# Mutations at a nanobody's interface with a Flavobacteriia adhesin

The starting design is a 123-residue nanobody modelled against the strands and loops of a putative auto-transporter adhesin head GIN domain-containing protein from Flavobacteriia. All structures and binding outcomes here are computed predictions, not measurements.

Target: MKKLTLLLILFSATLFAQEPITTKLGDFNTVKVFNGLTVELKKSSGSKIEISGSQAEDVSVINSDGILKIRLKFPESFIAEDVKIVLHYAHDIAVLDANEGASIVSDEAIKQQHLEVRTQEGAKIKLDIDTKYLSVKSVSGGIISLTGVTESQTVEATTGGIYSAYGLQSKQAVVTSASGANVEVKASELLDANVRFGGSIYYKGTPEVLKTKIMIGGTIKDKN

Starting design: QVQLQESGGGLVQAGGSLRLSCAASERTFDIAIVGWFRQAPGREREFLAQIFWGGGRTYYAESVKDRTTISRDNAKNTVYLEMNNLNADDTGIYFCAAKLNVLTPGRGPKAYWGQGTQVTVSS

Modelled complex:
Amino acid sequence: MKKLTLLLILFSATLFAQEPITTKLGDFNTVKVFNGLTVELKKSSGSKIEISGSQAEDVSVINSDGILKIRLKFPESFIAEDVKIVLHYAHDIAVLDANEGASIVSDEAIKQQHLEVRTQEGAKIKLDIDTKYLSVKSVSGGIISLTGVTESQTVEATTGGIYSAYGLQSKQAVVTSASGANVEVKASELLDANVRFGGSIYYKGTPEVLKTKIMIGGTIKDKN
Amino acid sequence: QVQLQESGGGLVQAGGSLRLSCAASERTFDIAIVGWFRQAPGREREFLAQIFWGGGRTYYAESVKDRTTISRDNAKNTVYLEMNNLNADDTGIYFCAAKLNVLTPGRGPKAYWGQGTQVTVSS
Repeated sequence: MKKLTLLLILFSATLFAQEPITTKLGDFNTVKVFNGLTVELKKSSGSKIEISGSQAEDVSVINSDGILKIRLKFPESFIAEDVKIVLHYAHDIAVLDANEGASIVSDEAIKQQHLEVRTQEGAKIKLDIDTKYLSVKSVSGGIISLTGVTESQTVEATTGGIYSAYGLQSKQAVVTSASGANVEVKASELLDANVRFGGSIYYKGTPEVLKTKIMIGGTIKDKN
Repeated sequence: QVQLQESGGGLVQAGGSLRLSCAASERTFDIAIVGWFRQAPGREREFLAQIFWGGGRTYYAESVKDRTTISRDNAKNTVYLEMNNLNADDTGIYFCAAKLNVLTPGRGPKAYWGQGTQVTVSS
């Protein structure tokens, strides 16, 4: 009775006003966003998601074995125009993955030991981070912009992927850029840079060890 | 901000084809998705197809997917819609729309619409 009554109240609220739909979530460590949706991350004591706007009911949120997928119930990404999504996370998120023109942002720094950030198909992720181990993958015109600090990062950008991280202080960076991708990094101890097929890597810092390889066109350039 | 201009509309014979273009303004923006819609008089706007800017993945409305193709030319900032085997029910104003990635926290993507181009299918 209470759960049915709550469901009816929430349904009625979405018909008459643009109040947030708030859903408690189980534990998750992977977030995947699709369909041009923009998700704002917010650290909180409990895991929940807040969805507002006149089309909030068109957003699907499914947590399957710790993999949280946020997408539209329909493939028409233009109905997400009037949708605002705030994802509250209580525990470290190991993987942030934006697809299909989606965006993931936060106005707070992400502080944790491990983080993997992925974009594809025109998606964008912009974060300030404080990590020890970072993995970055940007493909198919995806864009990743990171600031803050990490100890070690592994970067793969391909097929026009973009990684903008001059503002990310790192000690060690292992970087691959291929197929017209563009990478900007800063490293203080090690930079291992590999470009292929017209990829570009631009770096700042004075790494104690610099390893470079260029295959079949491309650019690796000091931008200090 | 983004300005979209559809072209290629007009009178088409039943059983024929349409080929529409949607050109984005010379000012480059972070376009994430481009879609095509149509609207018959007195009816709501109907989704037809969309294409993701970065990867070129496409989605089609079920009602038209077997005779419709959306494609993109990145160098020309132009998206195309082709539809075959037209009938009278395909008459209407055809619109393109672009959705931009917006990185402002707490805001959804912003969509921009073209003015539309009339397609009329004669029997």

Numbering is sequential along each chain and follows no antibody scheme. Binder Ile33, Phe37, Gln50 and Lys99 gather around target Phe78. In CDR2, Arg57 forms salt bridges with target Glu100 and Glu121, while CDR3 reaches the target strands bearing Glu40, Val105 and Lys124.

## Pro109Ser

Pro109Ser, in CDR3, has a large positive predicted effect and becomes the running best. Proline only grazes the target, whereas serine makes a backbone-to-backbone hydrogen bond with target Val83. Proline lacks an amide hydrogen, so the gain plausibly comes from freeing the backbone to pair with this strand.

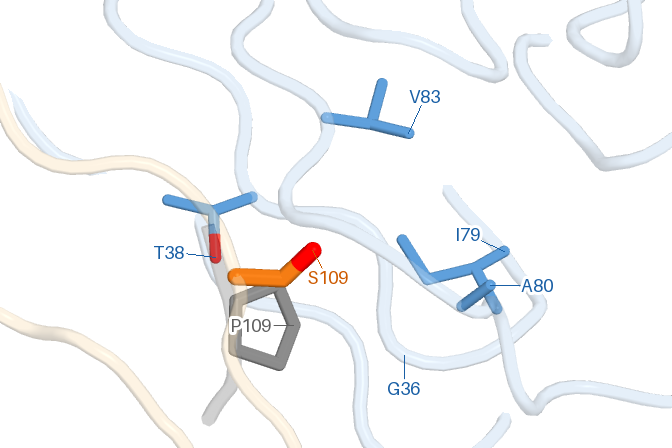
Pro109Ser near target Gly36, Thr38 and Val83, with the old side chain gray, the new one orange and target residues blue. Here and below, any dashes link polar atoms that lie close in one sampled model; some don't hold up in repeat predictions, and the text doesn't count them.

## Asn101Ser

The predicted effect of Asn101Ser is strongly negative. This CDR3 asparagine hydrogen-bonds to target Ser103 and the Gly101 backbone, and the variant cannot be placed reliably. Serine may be too short in the loop's present arrangement.

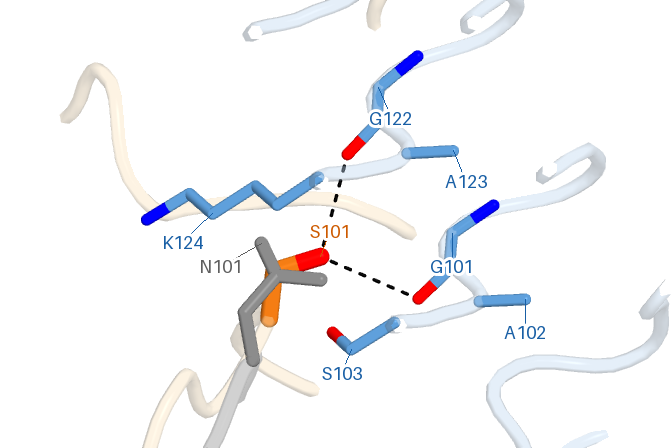
Asn101Ser beside target Gly101, Ser103 and Lys124.

## Gly54Tyr

Gly54Tyr, in CDR2, also has a strongly negative predicted effect. Glycine lies at the edge of target Glu121, Gly122, Ser140 and Gly141. With tyrosine no dependable pose emerges, perhaps because the ring crowds these loops.

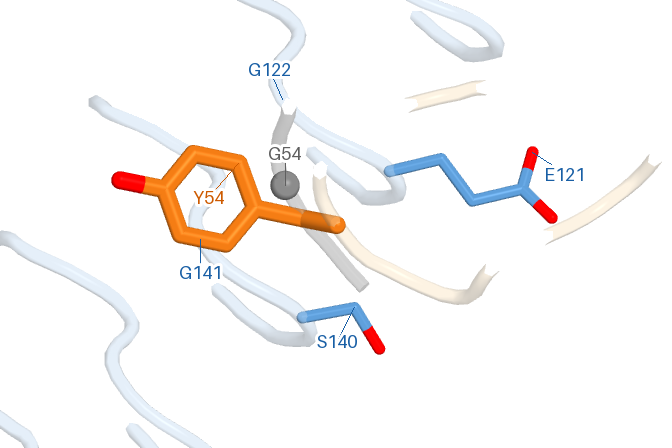
Gly54Tyr beside target Glu121, Gly122, Ser140 and Gly141.

## Gln50Phe

For Gln50Phe the predicted effect is neutral, and the running best stands. This CDR2 position exchanges hydrogen bonds with target Pro75 and Ser77 for packing against Phe78, apparently an even trade.

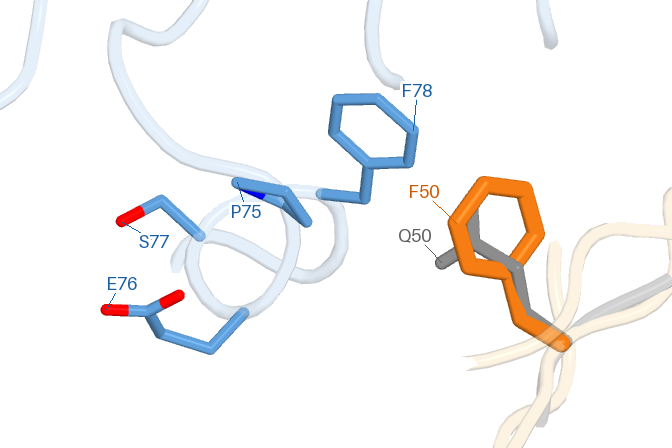
Gln50Phe beside target Pro75, Ser77 and Phe78.

## Gln50Phe/Lys99Arg/Lys110Arg

Gln50Phe/Lys99Arg/Lys110Arg has a positive predicted effect, and all three mutations are carried forward. Phe50 rests on target Pro75 and Phe78. In CDR3, Arg99 replaces lysine's hydrogen bonds to the target backbone at Asn35 and Ser77 with bonds to Gln55 and the Phe78 and Glu81 backbones. Arg110 turns a glancing contact with target Asp82 into a salt bridge. Since Phe50 alone is neutral, one or both arginines probably contribute.

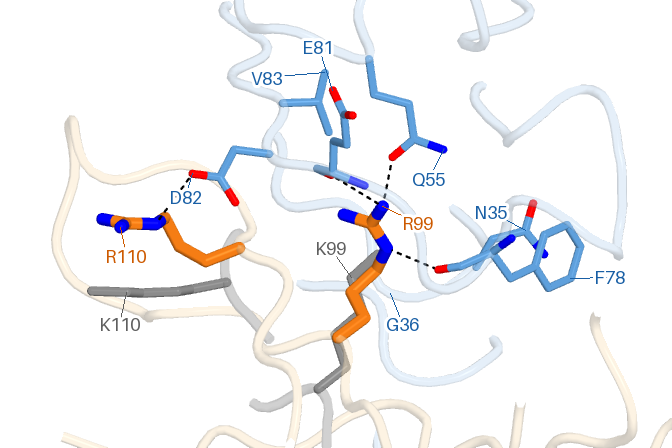
Lys99Arg/Lys110Arg among target Gln55, Phe78, Glu81 and Asp82.

## Phe50Ile/Ala97Phe/Ala98Ser

A large negative predicted effect follows Phe50Ile/Ala97Phe/Ala98Ser. The mutations remove the ring lying against target Pro75 and Phe78 and enlarge two CDR3 alanines that skim target Ile79. The variant's placement is uncertain, and no single mutation can be blamed.

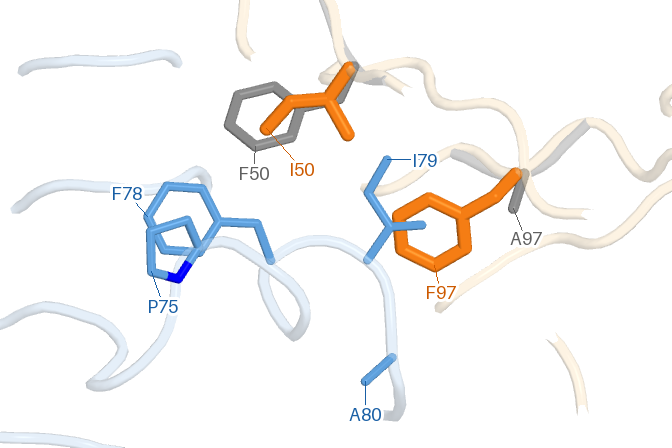
Phe50Ile/Ala97Phe laid onto the earlier design's pose, near target Pro75, Phe78 and Ile79.

## Val34Tyr/Phe52Glu

Val34Tyr/Phe52Glu is strongly negative in its predicted effect. Binder Val34 scarcely reaches target Ile79, while Phe52 lies against target Phe78 and Glu100. The variant finds no convincing pose, which could reflect repulsion from Glu100, tyrosine's bulk in CDR1, or both.

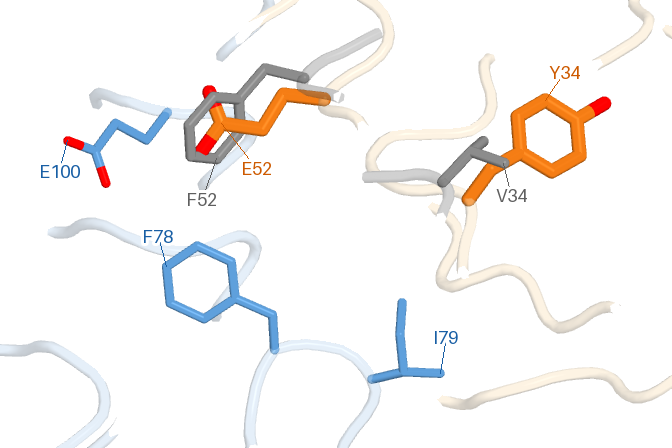
Val34Tyr/Phe52Glu near target Phe78, Ile79 and Glu100.

## Val34Tyr/Asn101Arg

With Val34Tyr/Asn101Arg, the predicted effect is again strongly negative. Tyr34 makes no consistent contact, and Arg101 abandons target Gly101 and Ser103 for the Gly122 and Gly141 backbones. The nanobody shifts, and its Ile33 loses target Asn35 and Ile79. The long arginine may displace the binder, although tyrosine's share is unresolved.

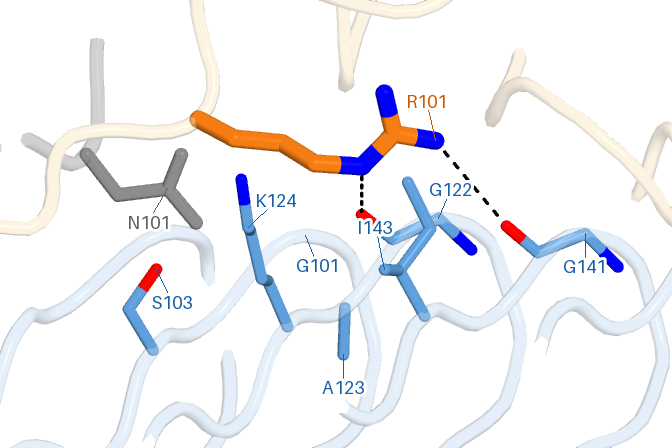
Asn101Arg among target Gly101, Ser103, Gly122 and Gly141.

## Asn101Asp

Asn101Asp produces a large negative predicted effect. No reliable pose remains. Aspartate keeps asparagine's size, but its side chain cannot donate a hydrogen bond to the target's Gly101 backbone, and its charge may be costly to bury.

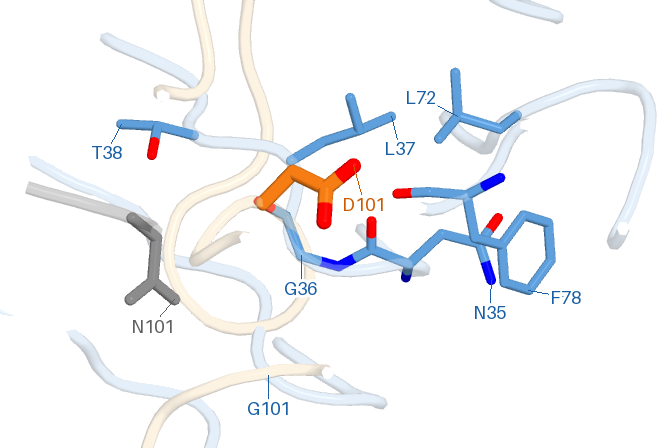
Asn101Asp laid onto the earlier design's pose, near target Gly36, Thr38 and Gly101.

## Leu100Val

The predicted effect of Leu100Val is positive, and it joins the running best. Leucine only brushes target Gly36, and valine has no persistent contact. However, binder Asn101 and the Gly108 backbone gain hydrogen bonds to target Thr38, suggesting an indirect effect on CDR3's shape.

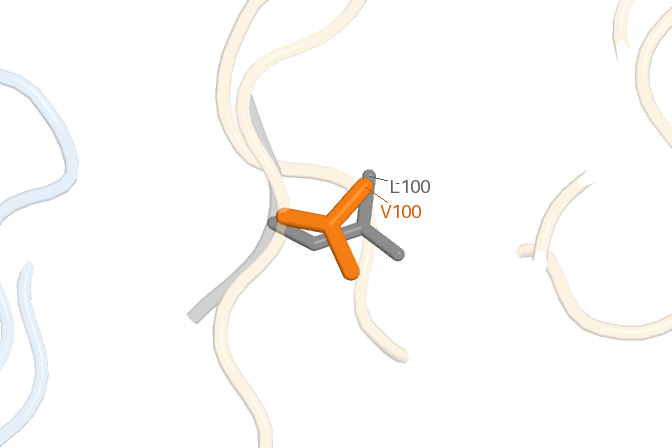
Leu100Val, with no target residue close enough to draw.

## Arg57Lys

Arg57Lys has a negative predicted effect. Lysine keeps the salt bridge to target Glu100 but loses the one to Glu121. Arginine's broad guanidinium group seems better suited to spanning both carboxylates.

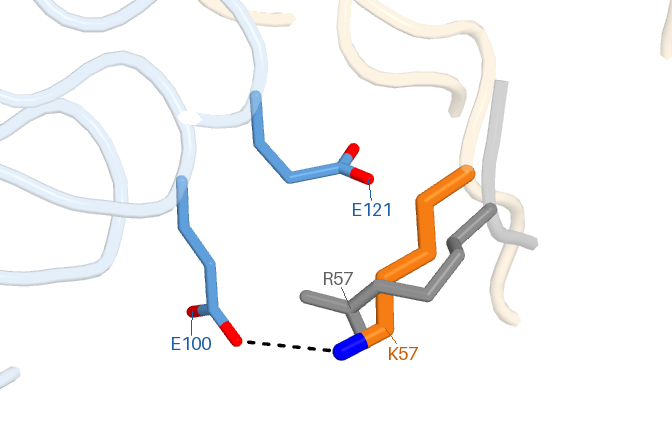
Arg57Lys beside target Glu100 and Glu121.

## Arg57Asp/Tyr59Phe

For Arg57Asp/Tyr59Phe, the predicted effect is large and negative. Asp57 forfeits the salt bridges and brings a like charge near target Glu121. Phe59 still touches target Pro75 but lacks the hydroxyl that bonds to Glu76. Charge reversal is a likely cause, though this trial does not isolate it.

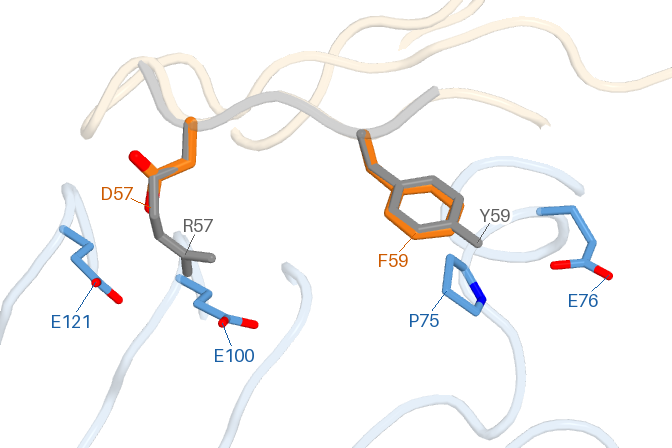
Arg57Asp/Tyr59Phe near target Pro75, Glu76, Glu100 and Glu121.

## Arg99Val

Arg99Val carries a strongly negative predicted effect. Valine contacts target Gly36 and Ile79 but cannot reproduce arginine's hydrogen bonds to Gln55, Phe78 and Glu81. Binder Ile33 also loses its packing, so arginine may help organize the surrounding interface.

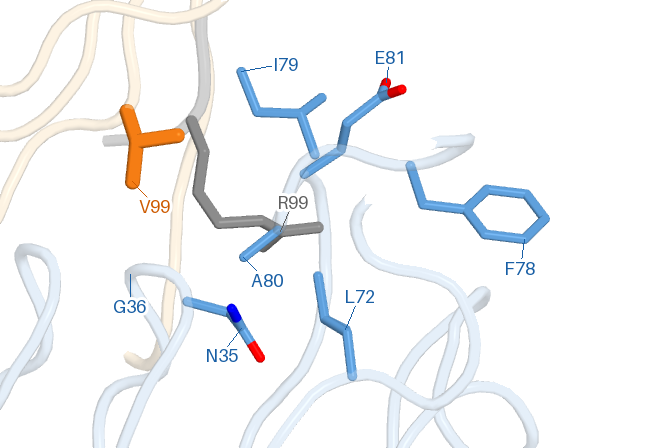
Arg99Val among target Gly36, Phe78, Ile79 and Glu81.

## Phe29Asp/Phe50Gln

Phe29Asp/Phe50Gln is negative in its predicted effect. In CDR1, position 29 loses its backbone hydrogen bond to target Lys124, while Gln50 retains packing with target Phe78 but not Pro75. Either loss could matter.

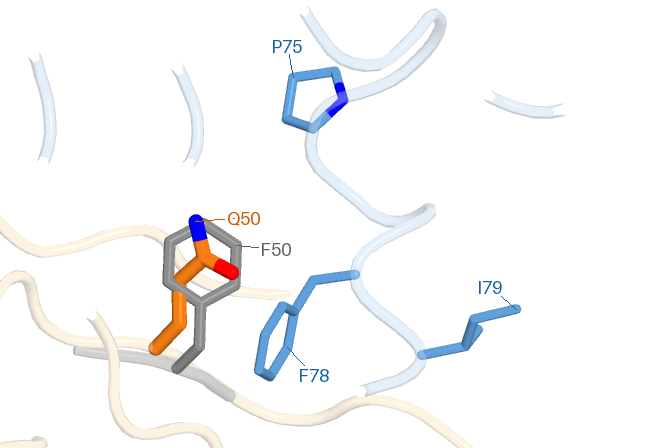
Phe50Gln beside target Pro75, Phe78 and Ile79.

## Gly54Val/Asn101Ser

Gly54Val/Asn101Ser has a positive predicted effect, and both mutations are kept. Val54 settles against target Glu121 and Gly122, which glycine hardly reaches. Ser101 preserves hydrogen bonds to target Thr38 and Ser103, gives up those to Gly36 and Gly101, and adds bonds to Lys124 and the Ser103 backbone. Serine's earlier, unfavorable result suggests that it depends on Val54, the intervening mutations, or both.

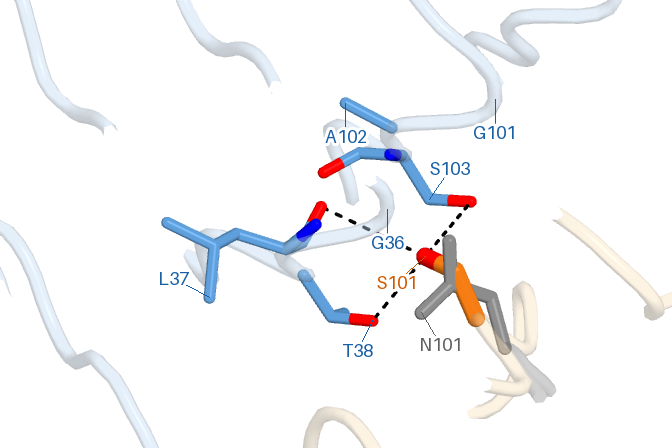
Asn101Ser among target Gly36, Thr38 and Ser103.

## The resulting design and the target's preferences

The best design overall carries Gln50Phe/Gly54Val/Lys99Arg/Leu100Val/Asn101Ser/Pro109Ser/Lys110Arg. Its interface is modelled with confidence, and the predicted effect relative to the start is strongly positive.

Final design: QVQLQESGGGLVQAGGSLRLSCAASERTFDIAIVGWFRQAPGREREFLAFIFWVGGRTYYAESVKDRTTISRDNAKNTVYLEMNNLNADDTGIYFCAARVSVLTPGRGSRAYWGQGTQVTVSS

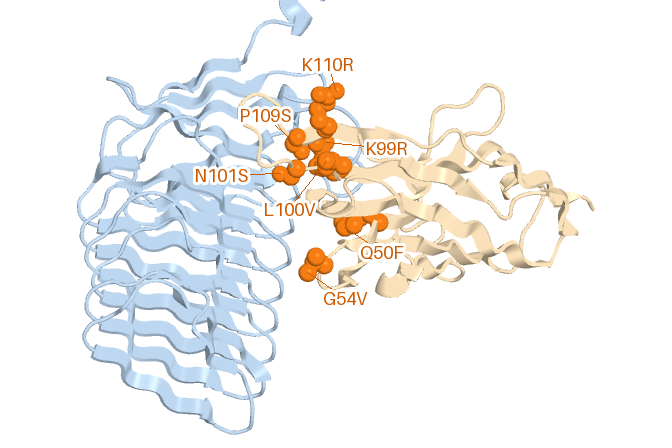
The whole final complex, with the target pale blue, the binder pale orange and side chains that differ from the start as orange spheres.

The predictions favor hydrophobic binder residues, notably Ile33 and Phe50, around target Pro75, Phe78 and Ile79. They favor arginine at binder position 57 to span target Glu100 and Glu121, at 99 to hydrogen-bond with the Phe78 loop, and possibly at 110 opposite target Asp82. CDR3 fares best with valine at 100, a backbone at 109 free to pair with target Val83, and a small, neutral, polar residue at 101, where context decides between asparagine and serine.

At binder position 54, valine is accommodated alongside Ser101, whereas tyrosine alone is disfavored. The predictions also argue against proline at 109, valine at 99 and aspartate at 101. Less certainly, because the evidence comes from combined mutations, they discourage acidic residues at 29, 52 and 57 and added bulk at 34, 97 and 101.